Worked Problems on a Two-Helix Face: Binder Edits Against a DUF3368 Domain Protein

Target, a DUF3368 domain-containing protein from Mucilaginibacter (possibly one domain of it): MNNIVITEIQLAATFYRSGLLKYFNSDELAFHITDICYKHKILAINNDKLTAQKMVDAGLLKVVTLDESQMGEVDRLHHFYKPQFIVKTVTALVLAQQTGYKLLSQDDLLRETAAHDFKIRAINKGWLIEILVNEIRMMGETIDVDLVKQII
Starting binder, an 80-residue minibinder: SFLERMLEKTRENIAEFIEDGEELIAAYDEVANSGDPDQEELLELVEEYIINQKQLASYIEAFGELQVAVAAERAAEGLQ

Here is the predicted structure of the unmutated complex.
């Protein structure tokens, strides 16, 4: 089971559009995003939002609402990490830390901080590609890794 | 340096707050110009925009402080 926390729907959407995710059901792979990172109201006119909704319907993307206690921890950590990490980024750190899920980010500073200060397994998109491709090949499927890397 | 990485990341955060504000204005206009505007939704969008602008102002101030800190760091190291 791959459980992956993201800060931006764009990364999940690009993996979905690449065709990599068709080999997995919701019991094998799920992206997790906080409601603050999901930006329900801002993203109403965003094409990645349409893809994200398809992923939610399929169980491949889970929108998580943090409770009051978790948001208290977010506020405390945000004061410590601002200005380089904004509130939404800190919500993802709290979610990943408490669940033990991997954090996917293209932000080197975020991945370094997550690993060093939170002991989170923080990966970039290249690492996730390798993980998923390996699992697809273990299923006996053939996949064009170069094409996938071009799309993602 | 770490301060320079913080400065660059803060610049990126400011750009994101600006984009978010523009998207909130567009969302407000879409609802306001609909055939039957939902007043509660309009109010929520205004409230989110106010929060967005307060955050933006706070991060702009932090950016200025980081610029001073980076300049001091470079002067101490003999860098320009």
């Amino acid at each position: 089971m791959n459980n992956i926390v993201i800060t931006e729907i764009q990364l999940a959407a690009t993996f979905y559009r690449s065709g990599l995710l068709k080999y997995f059901n919701s019991d094998e792979l799920a992206f997790h995003i906080t409601d603050i990172c999901y930006k329900h109201k801002i993203l109403a006119i965003n094409n990645d939002k349409l893809t994200a909704q398809k992923m939610v319907d399929a169980g491949l993307l889970k929108v998580v609402t943090l409770d009051e206690s978790q948001m208290g921890e977010v506020d405390r950590l945000h004061h410590f990490y601002k200005p380089q990490f904004i509130v939404k980024t800190v919500t993802a750190l709290v979610l990943a830390q408490q669940t033990g899920y991997k954090l996917l980010s293209q932000d080197d500073l975020l991945r370094e901080t997550a690993a060093h200060d939170f002991k989170i397994r923080a990966i970039n998109k290249g690492w996730l590609i390798e993980i998923l491709v390996n699992e697809i090949r273990m299923m006996g499927e053939t996949i064009d890794v170069d094409l996938v890397k071009q799309i993602i | 340096s770490f301060l320079e990485r913080m400065l660059e990341k803060t610049r990126e955060n400011i750009a994101e707050f600006i984009e978010d504000g523009e998207e909130l204005i567009a969302a407000y206009d879409e609802v306001a110009n609909s055939g039957d505007p939902d007043q509660e939704e309009l109010l929520e969008l205004v409230e989110e925009y106010i929060i967005n602008q307060k955050q933006l102002a706070s991060y702009i101030e932090a950016f200025g402080e980081l610029q001073v800190a980076v300049a001091a760091e470079r002067a101490a190291e003999g860098l320009q």

The site on the target mixes charge, polarity and grease. One stretch holds Lys39, His40, Lys41, Leu43 and Ala44. A central loop, Lys82 to Ile86, runs on into Val87 and Lys88, with His78 nearby. At the far end lie Asp107, Asp108, Leu109 and Glu112, which bring negative charge.

The binder meets this site with two helices. On helix 1, binder Arg5 pairs with target Glu112 and binder Lys9 with target Asp107. Binder Asn13 hydrogen-bonds to the backbone of target Pro83 and Gln84, and binder Glu16 and Asp20 face target lysines. On helix 2, binder Glu44 and Glu48 pair with target Lys41, while binder Tyr59 hydrogen-bonds to target His78 and lies against Lys82, Pro83 and Ile86.

All structures and binding outcomes given here are computed predictions; none has been measured. In each problem, edits are made to the reference, meaning the best-predicted design so far. The first reference is the starting binder.

Problem 1. The mutant carries Phe17Leu/Asp20Phe, both on helix 1. Phe17 rests on target Ile86, and Asp20 forms a salt bridge with target Lys39. Gain, loss or no change in predicted binding?

Solution. Gain, a plain one, and the mutant becomes the reference. Leu17 keeps the contact with Ile86, while Phe20 gives up the salt bridge and lies against target His40. Binder Glu48 now pairs with Lys39, and binder Gln55 hydrogen-bonds to His78. A likely reason is that aromatic Phe20 suits His40 while Glu48 takes over the lysine, but the two edits are not separated.

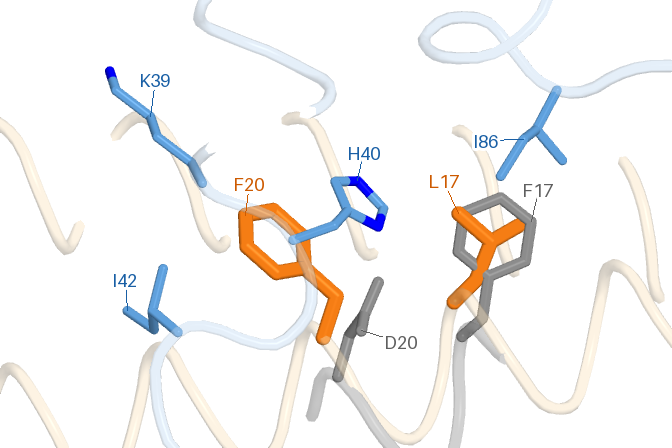
Close-up of Phe17Leu/Asp20Phe with target Lys39, His40, Ile42 and Ile86; the old side chains are gray, the new ones orange and the target's residues blue. Here and below, any dashes link polar atoms that lie close in one sampled model; some don't hold up in repeat predictions, and the text doesn't count them.

Problem 2. The edits are Glu48Trp/Gln55Glu, both on helix 2. Glu48 pairs with target Lys39. Gln55 hydrogen-bonds to target His78 and to the backbone of Val87, and touches both side chains. Briefly: these edits and predicted binding?

Solution. Impairs it, plainly, so the reference stays. Trp48 lies over target Ile36 and Lys39 but cannot form the salt bridge. Glu55 keeps both hydrogen bonds and adds a contact with Ile86. The lost charge pair at 48 may be the cost, though the edits came together and the share of each is unknown.

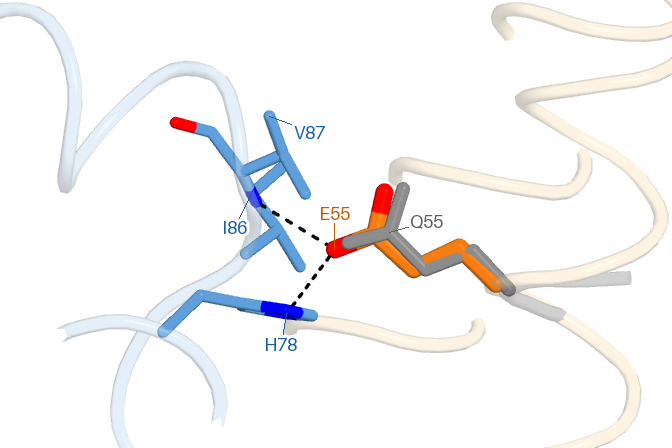
Close-up of Gln55Glu with target His78, Ile86 and Val87.

Problem 3. The single edit is Gln55Leu. In the reference, Gln55 makes the same hydrogen bonds to target His78 and the Val87 backbone. Will the target be bound less tightly, by prediction?

Solution. Yes, much less tightly; the reference stays. The model no longer places this mutant reliably on the target, so no new contacts can be read. Leucine is similar in size to glutamine but cannot hydrogen-bond through its side chain, which probably explains the fall.

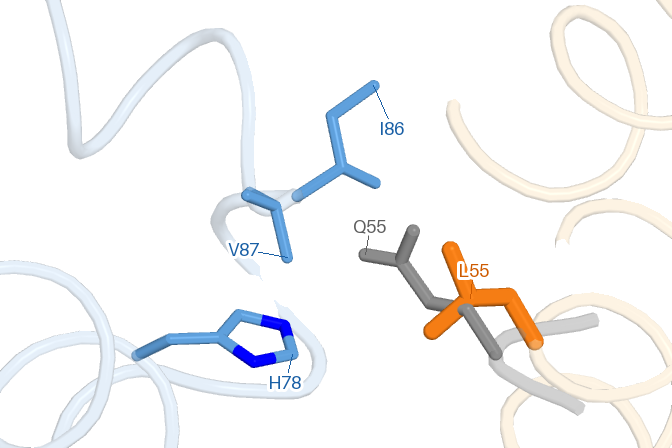
Close-up of Gln55Leu with target His78, Ile86 and Val87.

Problem 4. The edits are Phe20Leu/Glu23Phe on helix 1. Phe20 lies against target His40; Glu23 hydrogen-bonds to the backbone of target Ile42 and touches its side chain. Gain, loss or no change in predicted binding?

Solution. Loss, and a large one; the reference stays. Leu20 has only a marginal contact with His40, and Phe23 touches Ile42 without the hydrogen bond. Binder Glu16 and Glu19 pick up contacts with target Leu43, and Glu16 a hydrogen bond to His40, but Gln55 loses its hydrogen bonds to His78 and Val87. Bulky Phe23 may disturb the fit; the pair does not show which edit does the harm.

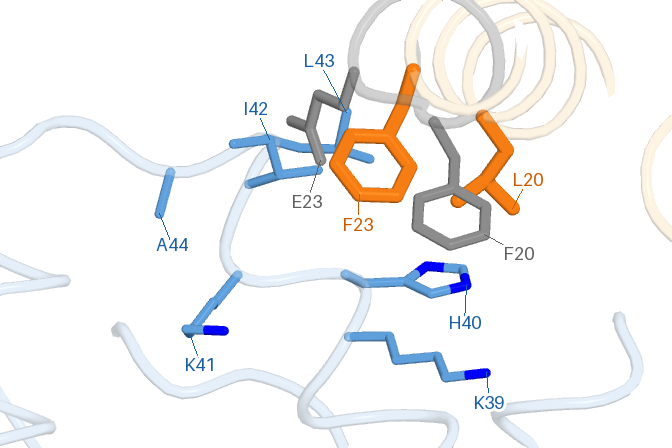
Close-up of Phe20Leu/Glu23Phe with target Lys39, His40, Lys41, Ile42, Leu43 and Ala44.

Problem 5. The edit is Glu16Asp, in the middle of helix 1. Glu16 forms a salt bridge with target Lys88 and touches Ile86. Briefly: this edit and predicted binding?

Solution. Impairs it, plainly; the reference stays. Yet Asp16 keeps both contacts, and binder Met6 even gains one with target Pro83. The contact list therefore does not explain the loss. Aspartate's shorter side chain may hold these partners less well, but that is only a guess.

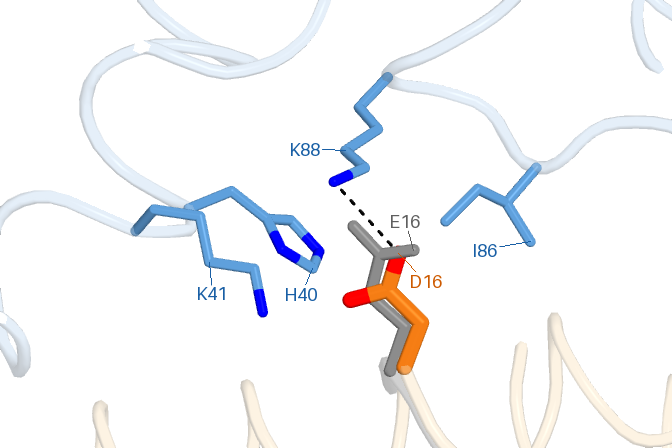
Close-up of Glu16Asp with target His40, Lys41, Ile86 and Lys88.

Problem 6. The edit is Ser58Lys on helix 2. Ser58 hydrogen-bonds to target Lys82. Will the target be bound less tightly, by prediction?

Solution. Yes, far less tightly, and the reference stays. The predicted complex is too uncertain for its contacts to be read. The likely problem is charge: a small polar residue beside a target lysine gives way to a long, positively charged one, and like charges repel.

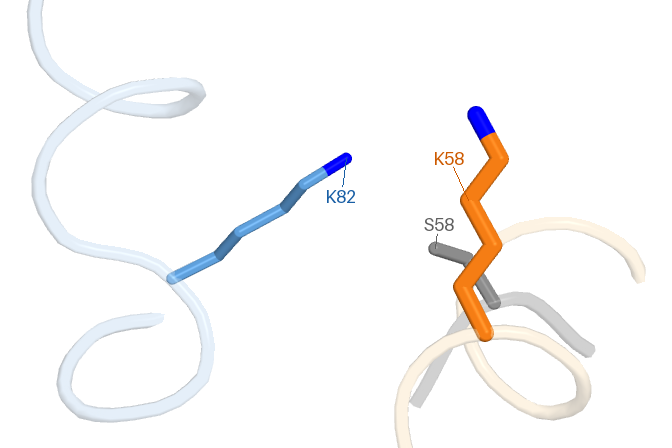
Close-up of Ser58Lys with target Lys82.

Problem 7. The edit is Ala76Glu, near the end of helix 2. Ala76 has no steady contact with the target. Gain, loss or no change in predicted binding?

Solution. No change to speak of; the reference stays. Glu76 has no steady target contact either. A residue away from the interface has little direct means of altering binding, even when it gains a charge.

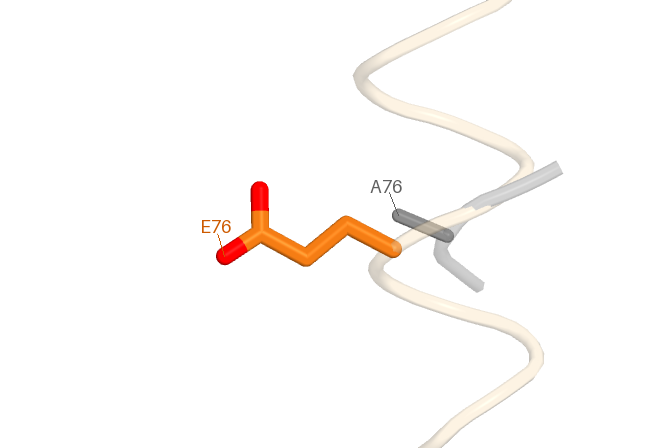
Close-up of Ala76Glu, with no target residue close enough to be drawn.

Problem 8. The edit is Tyr59Trp on helix 2. Tyr59 hydrogen-bonds to target His78 and to the backbone of Phe85, and lies against His78, Lys82, Pro83 and Ile86. Briefly: this edit and predicted binding?

Solution. Impairs it severely; the reference stays. No dependable placement on the target comes out, so Trp59 has no contacts to report. Tryptophan is aromatic too, but it is larger and lacks tyrosine's hydroxyl. Aromatic character alone seems not to be enough here.

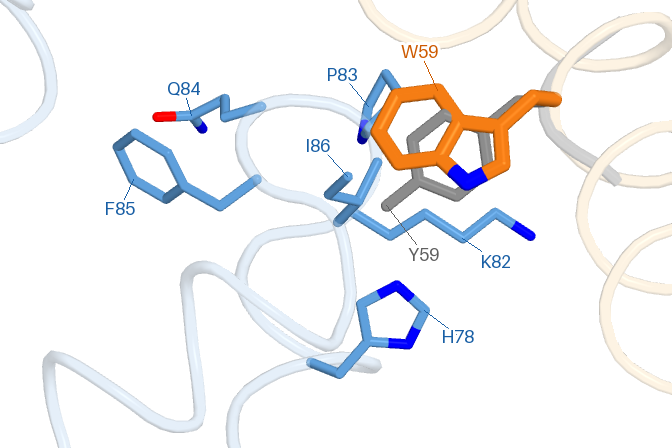
Close-up of Tyr59Trp, the mutant laid onto the earlier design's pose, with target His78, Lys82, Pro83, Gln84, Phe85 and Ile86.

Problem 9. The edits are Glu48Arg/Tyr59Arg on helix 2. Glu48 pairs with target Lys39, and Tyr59 holds the His78 and Phe85 hydrogen bonds amid its ring of contacts. Will the target be bound less tightly, by prediction?

Solution. Yes, much less tightly; the reference stays. Again the complex is not predicted with any certainty, and the new contacts are unknown. Both edits put positive charge near target lysines, Lys39 in one case and Lys82 in the other, so repulsion is a fair suspicion. The pair cannot divide the blame.

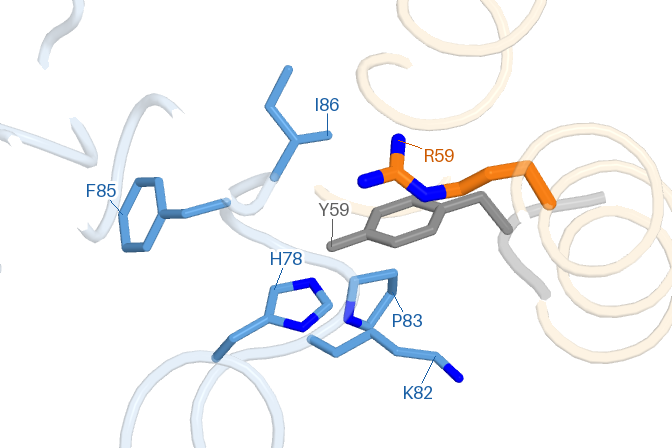
Close-up of Tyr59Arg, the mutant laid onto the earlier design's pose, with target His78, Lys82, Pro83, Phe85 and Ile86.

Problem 10. The edit is Gln55Tyr. Gln55 joins target His78 and the Val87 backbone by hydrogen bonds. Gain, loss or no change in predicted binding?

Solution. Loss, a plain one; the reference stays. Tyr55 still touches His78 and Val87, but both hydrogen bonds are gone. New contacts from binder Met6 to target Pro83 and from binder Lys9 to target Leu109 do not make up for it. The larger ring probably cannot replace glutamine's polar contacts.

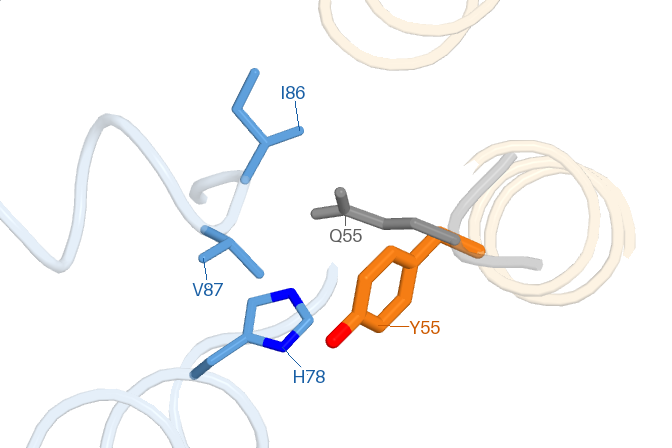
Close-up of Gln55Tyr with target His78, Ile86 and Val87.

Problem 11. The edits are Phe20Ser on helix 1 and Glu48Tyr on helix 2. Phe20 rests on target His40, and Glu48 pairs with target Lys39. Briefly: these edits and predicted binding?

Solution. Impairs it, plainly; the reference stays. Ser20 hydrogen-bonds to His40, and Tyr48 hydrogen-bonds to target Asp35 and touches Ile36. Binder Glu44 takes up the salt bridge with Lys39, but Glu23 loses its contact with Ile42 and Gln55 its hydrogen bond to His78. Those losses may outweigh the gains; neither edit can be singled out.

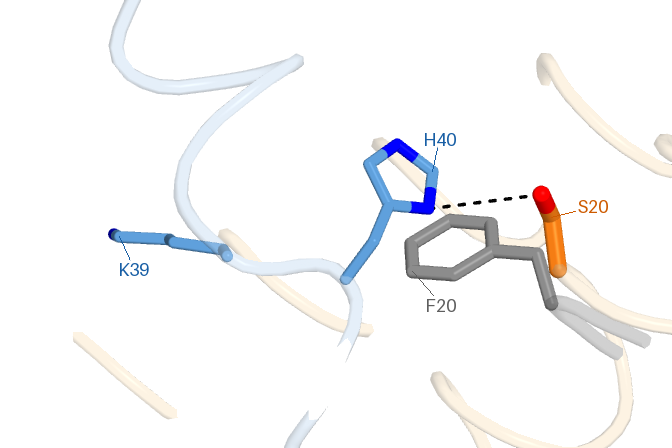
Close-up of Phe20Ser with target Lys39 and His40.

Problem 12. The edits are Glu16Asp/Tyr59His. Glu16 pairs with target Lys88, and Tyr59 sits among His78, Lys82, Pro83, Phe85 and Ile86. Will the target be bound less tightly, by prediction?

Solution. Yes, far less tightly; the reference stays. The pose is too doubtful to yield contacts. Glu16Asp alone gives a smaller predicted loss, so Tyr59His probably adds to the damage. Histidine is smaller than tyrosine and has no hydroxyl.

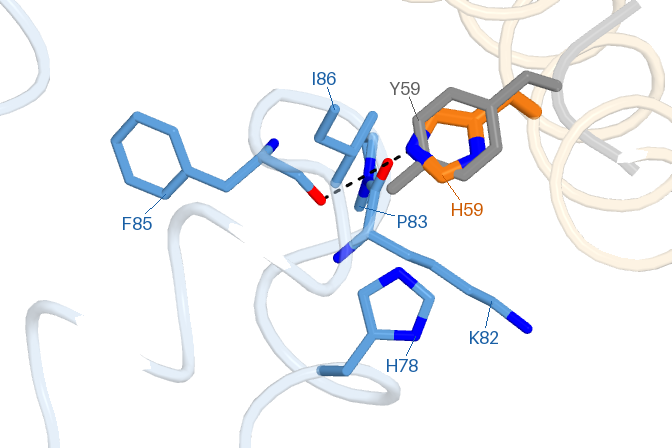
Close-up of Tyr59His with target His78, Lys82, Pro83, Phe85 and Ile86.

Problem 13. The edit is Phe20Thr, alone. Phe20 lies against target His40. Gain, loss or no change in predicted binding?

Solution. No change, or nearly none; the reference stays. Thr20 still touches His40, though binder Glu23 loses its contact with Ile42. Threonine has a methyl group as well as a hydroxyl, which may be enough for this spot. An aromatic ring does not appear essential here.

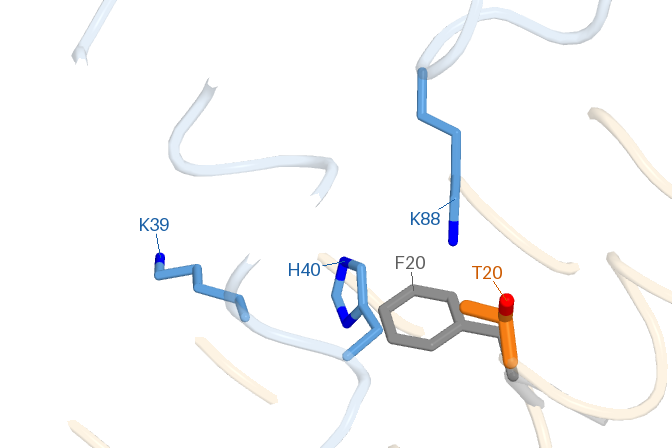
Close-up of Phe20Thr with target Lys39, His40 and Lys88.

Problem 14. The edits are Asn13Ser/Phe20Thr on helix 1. Asn13 hydrogen-bonds to the backbone of target Pro83 and Gln84 and touches Ile86; Phe20 lies against His40. Briefly: these edits and predicted binding?

Solution. Impairs it badly; the reference stays. The binder is no longer placed with confidence, so contacts are unreadable. Since Phe20Thr alone changes almost nothing, Asn13Ser is the likely source. Serine is shorter and probably cannot span the same backbone contacts.

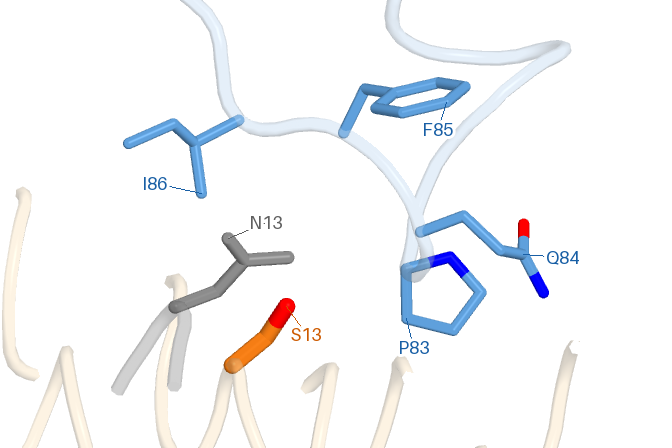
Close-up of Asn13Ser with target Pro83, Gln84, Phe85 and Ile86.

Problem 15. The edits are Lys9Val on helix 1 and Leu66Ile on helix 2. Lys9 pairs with target Asp107 and touches Gln84 and Phe85; Leu66 only grazes Pro83. Will the target be bound less tightly, by prediction?

Solution. No, about equally tightly; the reference stays. Val9 loses the salt bridge but touches Gln84 and Leu109, and Ile66 grazes Pro83 as before. Nonpolar contact with Leu109 may offset the lost charge pair, although the edits are not separated.

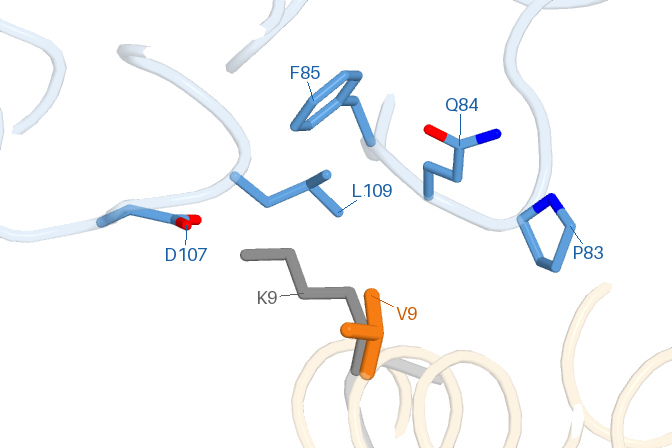
Close-up of Lys9Val with target Pro83, Gln84, Phe85, Asp107 and Leu109.

Problem 16. The edit is Glu23Asn on helix 1. Glu23 hydrogen-bonds to the backbone of target Ile42 and touches its side chain. Gain, loss or no change in predicted binding?

Solution. Gain, a plain one, and this mutant becomes the reference. Asn23 gives up the Ile42 contacts and settles against target Leu43 and Ala44, while binder Leu24 and Ala27 also reach Leu43. A smaller, uncharged side chain probably suits this nonpolar patch better than glutamate does.

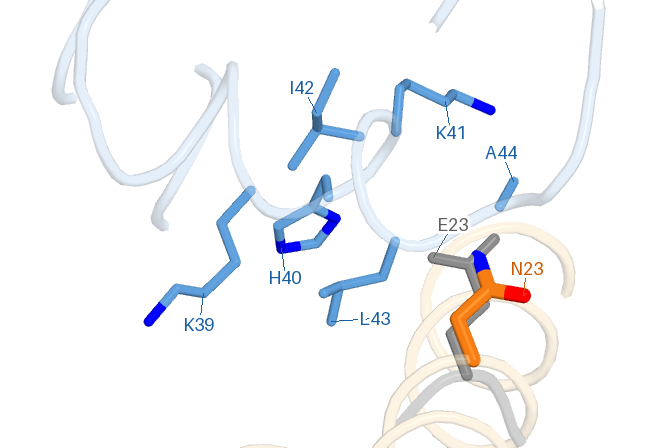
Close-up of Glu23Asn with target Lys39, His40, Lys41, Ile42, Leu43 and Ala44.

The last reference is the best design overall. It differs from the starting binder by Phe17Leu/Asp20Phe/Glu23Asn and is predicted to bind far better.

Final binder: SFLERMLEKTRENIAELIEFGENLIAAYDEVANSGDPDQEELLELVEEYIINQKQLASYIEAFGELQVAVAAERAAEGLQ

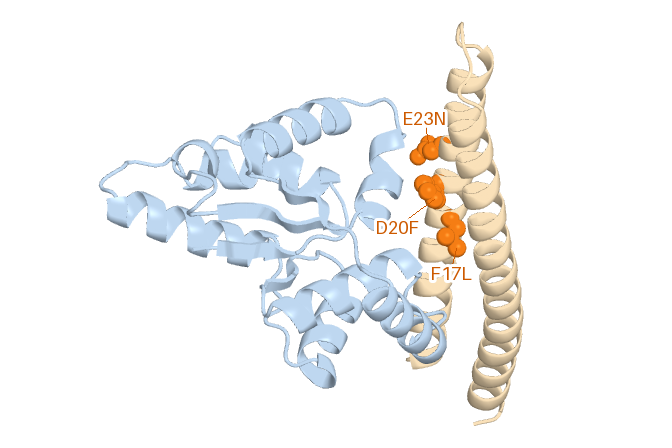
The whole final complex, target pale blue and binder pale orange, with the side chains that differ from the start shown as orange spheres.

What does this target want from a binder? The predictions favor a polar, well-fitted centre. Binder position 55 wants glutamine, reaching His78 and the Val87 backbone; leucine and tyrosine each fail alone, and glutamate fails alongside another edit. Position 59 wants tyrosine: tryptophan alone is a large loss, and arginine and histidine fare badly in pairs. Position 13 wants asparagine for the Pro83 and Gln84 backbone, and position 58 a small polar residue such as serine, not lysine, beside Lys82.

Toward the target's lysines, the predictions favor acid. Glutamate at 16 is preferred to aspartate, and glutamate at 48 faces Lys39; its replacements all come with losses, but always in company. Near His40, position 20 accepts phenylalanine or threonine. By Leu43 and Ala44, position 23 favors asparagine over glutamate, and phenylalanine there is doubtful. Position 9 looks tolerant, since valine in place of lysine costs little in its one paired test. Above all, avoid adding positive charge near Lys39 and Lys82, and avoid trading the central hydrogen bonds for bulk or grease.